Sequence changes in a nanobody modelled against a cyanobacterial rhodanese

The target is a rhodanese from Cyanobacteriota, possibly a single domain of the protein.

Target sequence: MNLSSINVQELEVILREENPEIQLIDVREEREADIAFLPQFQLFPLSQYEQWSDKIKTVFKPELETIVICHHGIRSANMCQWLISQGFTKVKNVSGGINAYAVYIDSSIPRY

Starting nanobody, numbered sequentially along the chain: EVQLVESGGGLVQAGGSLRLSCVASGIDFEFVNMAWYRQPPGNERDWVATIGSSGTLKADSVKGRFTVSRDNAKNTLYLQMNSLEPEDTATYYCWDNLDKIWGQGTLVTVSS

Computed backbone of the complex, before any changes:
Amino acid sequence: MNLSSINVQELEVILREENPEIQLIDVREEREADIAFLPQFQLFPLSQYEQWSDKIKTVFKPELETIVICHHGIRSANMCQWLISQGFTKVKNVSGGINAYAVYIDSSIPRY
Amino acid sequence: EVQLVESGGGLVQAGGSLRLSCVASGIDFEFVNMAWYRQPPGNERDWVATIGSSGTLKADSVKGRFTVSRDNAKNTLYLQMNSLEPEDTATYYCWDNLDKIWGQGTLVTVSS
């Protein structure tokens, strides 16, 4: 299956809408989120996979649109593929990650 | 069905402390990322802090002064606010990130 993605301009619109049927997952580590964080996202650090992986469908609904972000879009693309394997049907990766969001949408967000 | 009720706001002198509470019902509290936001008079809501299953994130403006915690047995989120400044004056809101549900807010006024 081809991996779906959205750009940061589309993400900005989604963040303003606060739609409860769109699920937002950030897979960066807590140390990265301490530097820069989009608070609309739920943080699920990949290093903590063993703590949350068997609970993912308890927290999130596989039938709802799910958008995944990381720093540059690579870790989140891998997470998207894993979510698809878990039965999620509407999974999208944020192209360029929070770094692209800082560059193109909100320059007040620190880059690292 | 999901309800968030904040309490603990009030009038406090600069340098003082307050502890806010948010009692949640209708959610699986243990795994949901919960957050505090605040809205200063005449301004937009600003993110204050987020607590996940294993860690916390705080805005730079409150680091070292505010601590977010939770008691999963009581479905209660806390915000301990120390060394309060007049700039901390705001209505404080509890937020369920997953369901996009806001509480009704509790007013904190910090006098100089």

Every structure and every verdict on binding here comes from computation, and none from experiment.

The first mutant, T50V/L98Y, scores far below the starting design, which remains the incumbent. In that design, T50 in CDR2 rests against target F37, while L98 in CDR3 meets the hydrophobic pair of target V59 and F60. Valine removes a hydroxyl from the first site, and tyrosine brings a bulky ring to the second. The mutant cannot be placed on the target with confidence, so neither change can be singled out.

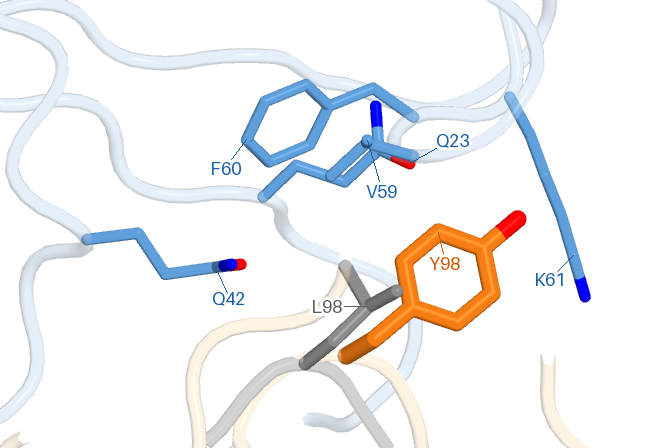
Binder change L98Y near target Q42, V59 and F60, with the old side chain in gray, the new one in orange and target residues in blue. These views use one predicted model apiece and draw its polar contacts as dashes; the description keeps to bonds found in a majority of the models.

N97G/L98D, in CDR3, also scores far below the incumbent and is dropped. Binder N97 hydrogen-bonds to the backbone of the target loop at P39, Q40 and F41 and lies against Q42. The mutant has no reliable pose. Glycine may loosen CDR3, and aspartate would put a charge beside target V59 and F60, where leucine offers a nonpolar surface.

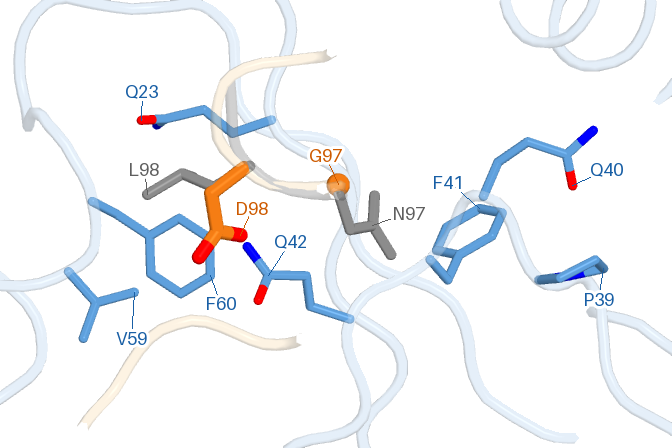
N97G/L98D laid onto the earlier design's pose, with target P39 to Q42, V59 and F60.

With N33K/T50M, the design scores well below the incumbent, which stays in place. Binder N33, in CDR1, touches target Q42, bonds to it through its own backbone and also hydrogen-bonds to the backbone of target L43. Both new side chains are longer than those they replace and may crowd the loop from target F37 to L43, although the pose is too uncertain to show this.

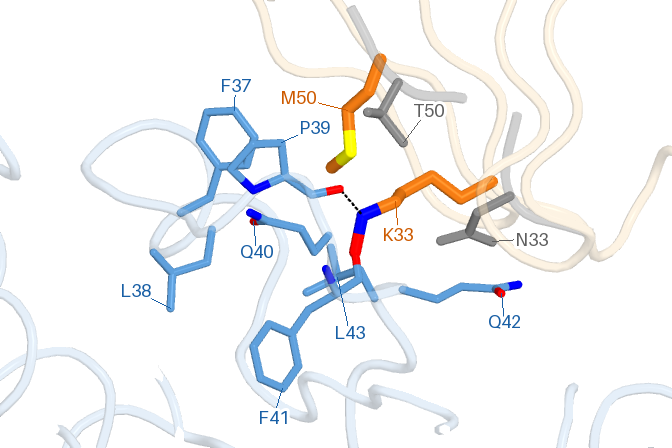
N33K/T50M beside target residues F37 to L43.

The CDR1 mutant D28P/N33H scores about level with the incumbent and is not adopted. Binder D28 only grazes target T58, and proline makes no lasting contact. Histidine at 33 keeps the contact with target Q42 and the hydrogen bond to L43, and adds packing against L43. The backbone bond to Q42 is lost, as is the bond from binder N97 to target F41, so gains and losses may roughly cancel.

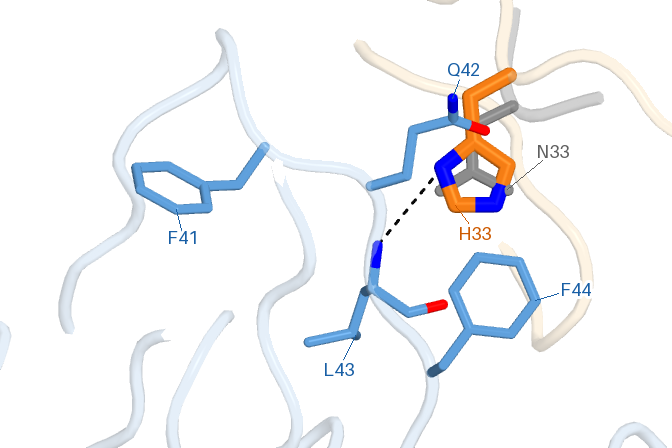
N33H with target F41, Q42, L43 and F44.

S54T/L98I likewise scores on a par with the incumbent and is set aside. In CDR2, threonine keeps the serine's hydrogen bond to target Q48 and adds one to E30. Isoleucine at 98 still covers target V59 and F60 and also reaches Q42, while binder F31 loses touch with V59. Each change preserves the character of its side chain, which probably explains why both are tolerated.

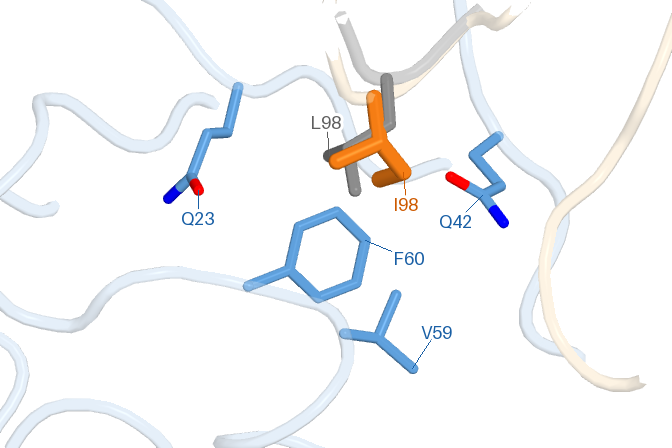
L98I among target Q23, Q42, V59 and F60.

The single change N97P scores far above the incumbent and replaces it. Proline gives up the asparagine's hydrogen bonds to the target backbone and its contact with Q42, and simply rests on target Q40. Its neighbours gain: binder L98 now meets target Q42, and binder K100 extends its contact from target P20 to E18 and N19. Proline restricts the backbone, so it may hold CDR3 in a shape that fits this surface. The lost hydrogen bonds are evidently dispensable in the model.

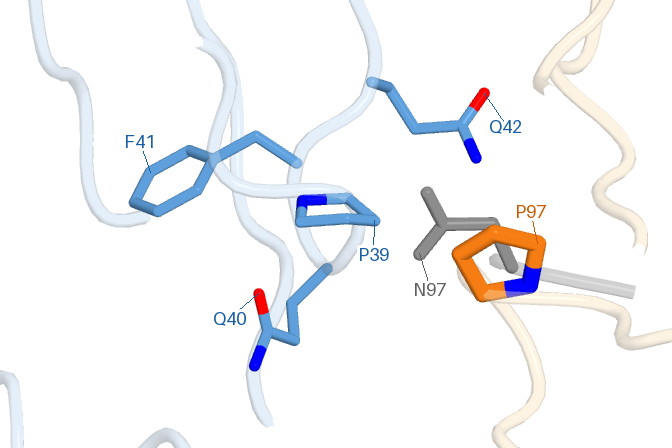
N97P against target P39, Q40, F41 and Q42.

Next, F31L/V32I in CDR1 scores above the incumbent and is carried forward. Leucine lies against target K55 and V59, as phenylalanine did. Binder V32 only brushes target Q42 and V59, whereas isoleucine, one carbon larger, settles onto V59. Closer nonpolar contact with this helical residue is a plausible source of the gain, though the two changes are not tested apart.

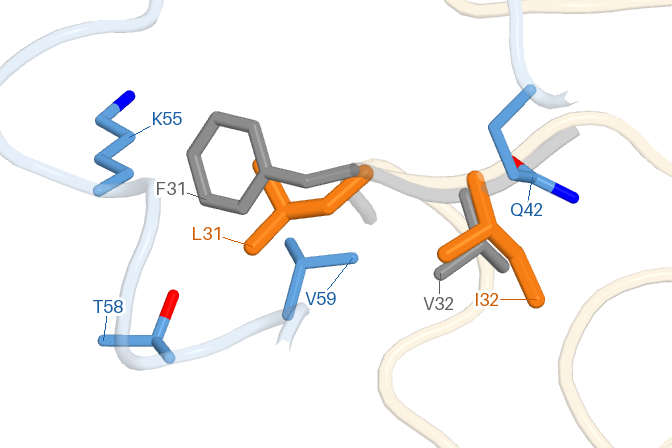
F31L/V32I with target Q42, K55, T58 and V59.

T50R/K100S scores far below the incumbent and is discarded. Arginine stays on target F37 and forms a salt bridge with E30. In CDR3, the incumbent's K100 runs along target E18, N19 and P20 and hydrogen-bonds to the backbone of I22. Serine bonds to the E18 backbone instead and loses N19 and I22. Elsewhere, binder I32 gains target Q42 and binder W95 gains target P39, but binder L57 leaves target A33. The new salt bridge does not rescue the pair, perhaps because the lysine's reach matters more or because arginine is too large for position 50.

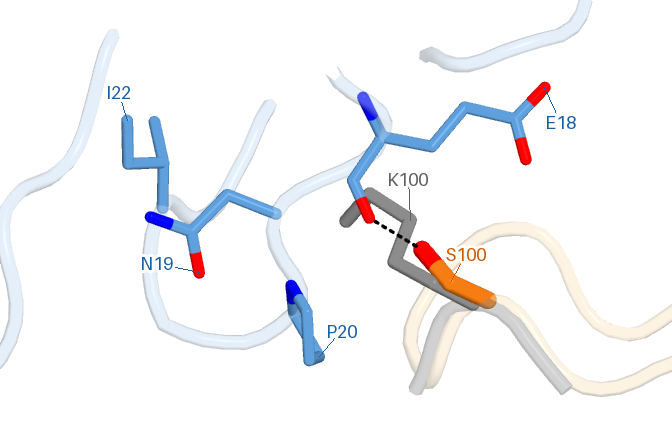
K100S beside target E18, N19, P20 and I22.

The mutant L57N/W95Y is also rejected, scoring far below the incumbent. Binder L57, in CDR2, lies across target A33 and D34, both in a helix, and the nearby F37. Asparagine keeps A33 and F37 and hydrogen-bonds to D34. In CDR3, W95 rests on target Q40, but the smaller tyrosine loses that contact and only skims E18. Loss of the broad tryptophan ring is the more visible defect, although either change could be responsible.

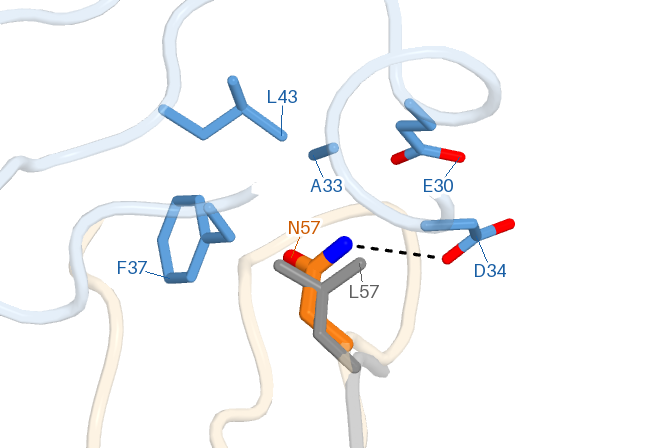
L57N with target E30, A33, D34, F37 and L43.

On its own, N33T scores far below the incumbent and is not kept. Threonine reproduces the asparagine's contacts with target Q42 and L43, so the local contacts do not explain the drop. The losses appear in the binder's framework, where W47 leaves target F37 and W102 no longer hydrogen-bonds to target E18. A side chain that branches next to the backbone may shift how the nanobody sits, which would fit the tolerance of histidine here.

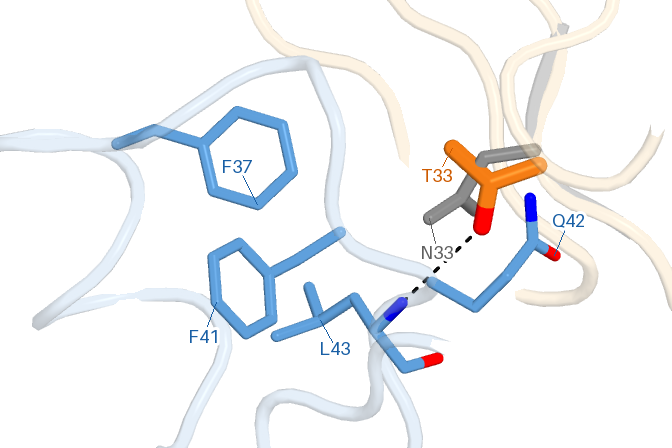
N33T near target F37, F41, Q42 and L43.

For L57I/L98Y the score is again far below that of the incumbent, which stands. Isoleucine keeps target A33 and F37 but loses D34. Tyrosine retains the leucine's contacts with target Q42 and F60, and adds V59 and a hydrogen bond to Q42. However, binder P97 moves from target Q40 to Q42, binder T50 loses target F37, and binder K100 loses target E18. Both mutants with tyrosine at 98 fare badly, suggesting that the ring displaces its surroundings, though each carries a second change.

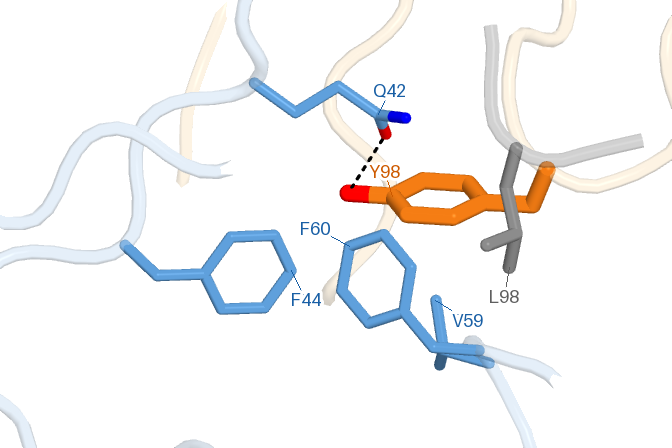
L98Y with target Q42, F44, V59 and F60, showing the old binder laid onto the new pose.

T50M/K100H scores a long way below the incumbent and goes no further. Methionine touches target F37, as threonine does. Histidine behaves like the earlier serine, keeping target E18 and P20 and bonding to the E18 backbone while losing N19 and I22. Binder W47 also loses target F37, and binder W102 loses its bond to target E18. Methionine may crowd W47, and histidine lacks the length and dependable positive charge that suit lysine to this acidic neighbour.

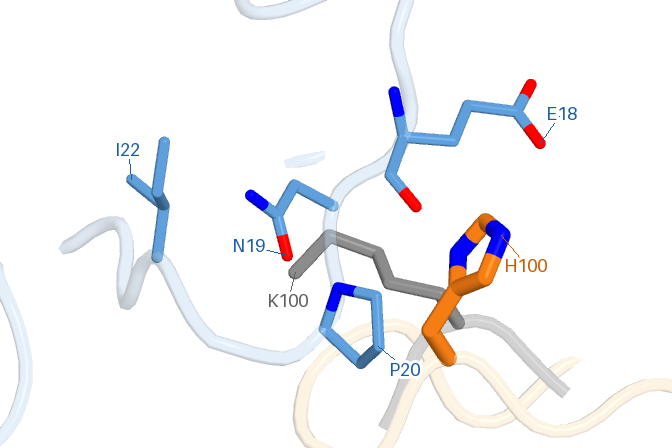
K100H beside target E18, N19, P20 and I22.

In CDR3, P97L/K100Y scores far below the incumbent and is dropped. Leucine touches target Q42 in place of Q40 and removes the proline's constraint on the backbone. Tyrosine covers target E18, N19 and P20 but makes no hydrogen bond to I22. Three further interactions disappear: binder T50 with target F37, binder L98 with target Q42, and the bond from binder W102 to target E18. Such scattered losses suggest that the loop no longer seats the binder as before.

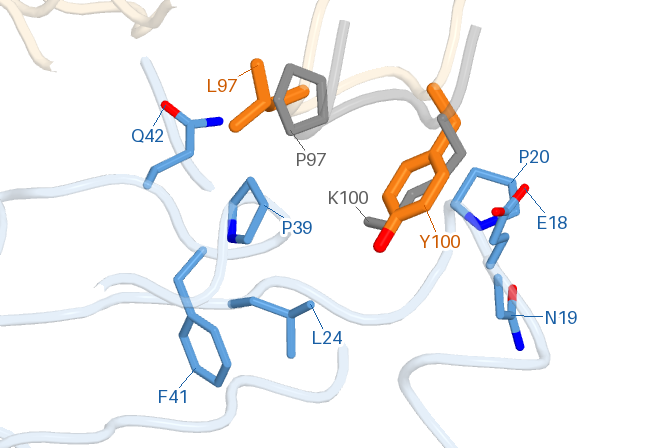
P97L/K100Y with target E18 to P20, L24, P39, F41 and Q42.

N33K/L57A leaves the incumbent in place, scoring far below it. No dependable pose emerges, as with the earlier mutant carrying lysine at 33. A long, charged side chain may fit poorly against target Q42 and L43, and alanine would remove most of the surface that leucine presents to target A33, D34 and F37.

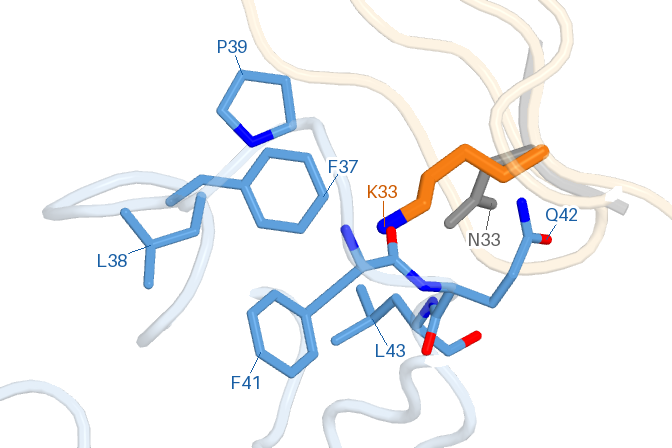
N33K laid onto the earlier design's pose, near target F37, Q42 and L43.

L57M/K100N, too, scores far below the incumbent and is discarded. Methionine keeps target A33 and F37 and trades D34 for L43, while framework K63 of the binder bonds to the D34 backbone. Asparagine at 100 repeats the pattern of serine and histidine, bonding to the target's E18 backbone and losing N19 and I22. Binder W102 again loses its bond to E18. Every replacement of K100 forfeits the I22 bond and accompanies a large drop, which implicates the lysine even though it is never changed alone.

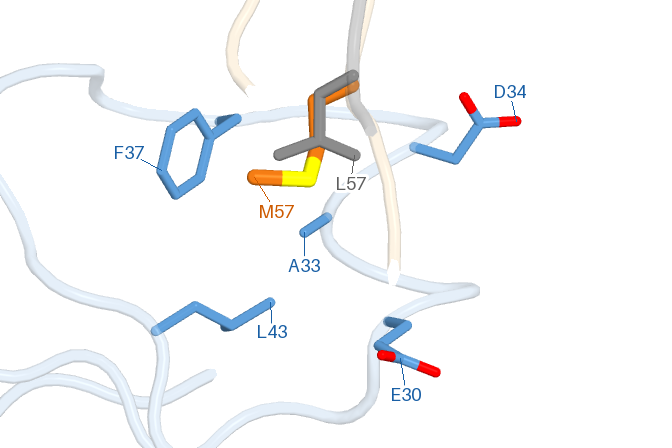
L57M among target E30, A33, D34, F37 and L43.

F29I/K58Y scores above the incumbent and takes its place. Neither position 29 in CDR1 nor position 58 in CDR2 has a stable contact with the target, before or after. Binder S54 gains a contact with target P45 and loses a hydrogen bond to E30, and binder L31 leaves target V59. These shifts do not account for the gain, which may come from an indirect effect on the shape of the loops.

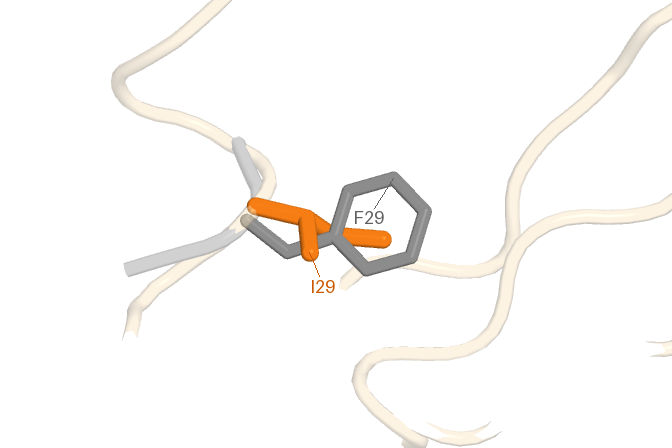
F29I, with no target residue close enough to be drawn.

The CDR2 mutant S53P/L57R scores above the incumbent and is adopted. Serine at 53 has no steady contact, and proline only grazes target E30, though it may stiffen the loop. Arginine preserves the leucine's packing on target A33 and F37, forms a salt bridge with D34 and hydrogen-bonds to the backbone of E30. Its nonpolar stem and charged tip appear well matched to this partly hydrophobic, partly acidic patch, but its share of the gain is not isolated. Binder I32 picks up target Q42, and binder S54 moves from target P45 to L43. Binder N33 retains only its backbone bond to target Q42.

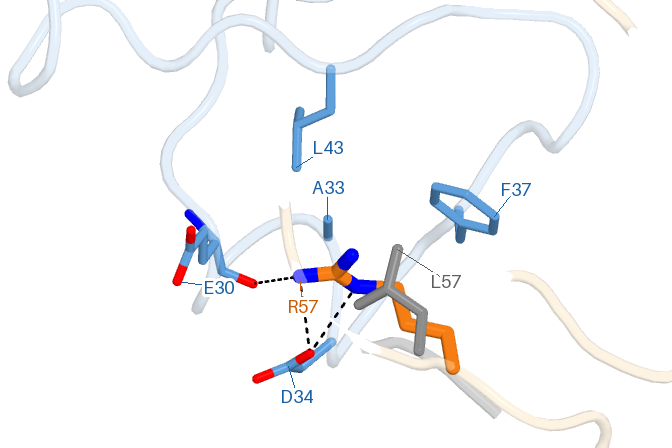
L57R with target E30, A33, D34, F37 and L43.

The best design overall carries F29I/F31L/V32I/S53P/L57R/K58Y/N97P. It scores far above the starting nanobody, and its interface is predicted with confidence.

Final sequence: EVQLVESGGGLVQAGGSLRLSCVASGIDIELINMAWYRQPPGNERDWVATIGPSGTRYADSVKGRFTVSRDNAKNTLYLQMNSLEPEDTATYYCWDPLDKIWGQGTLVTVSS

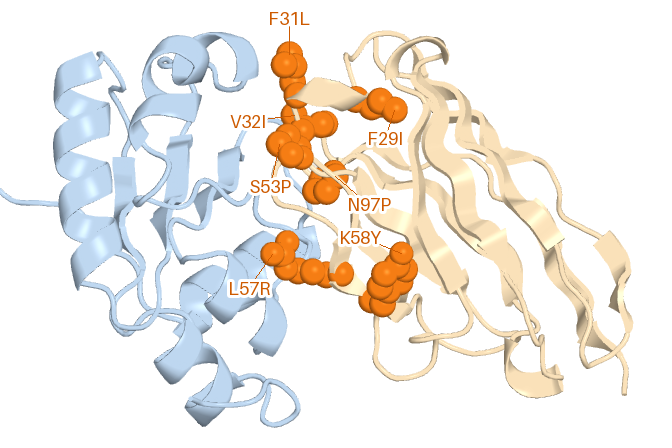
The final complex, with the target in pale blue, the binder in pale orange and the side chains that differ from the start as orange spheres.

The predictions favor a binder that covers the target loop from F37 to L43 and holds the patches around it. On that loop, binder W47 and T50 meet F37, W95 and P97 meet Q40, I32 and N33 meet Q42, and S54 meets L43. Proline at 97 has the clearest support, being the only improvement from a single change. Target V59 and F60 suit a branched aliphatic residue, leucine or isoleucine, at binder position 98. The target stretch from E18 to I22 appears to call for the long, basic K100, with binder W102 also bonding to E18. At target E30, A33 and D34, the favored design has arginine at 57 together with proline at 53.

The predictions disfavor threonine at binder position 33 and, on the weaker evidence of paired changes, lysine there, tyrosine or aspartate at 98, and replacement of T50, W95 or K100. An extra hydrogen bond or salt bridge is not enough to improve predicted binding, and several mutants that gain one while losing contacts elsewhere score far below the incumbent.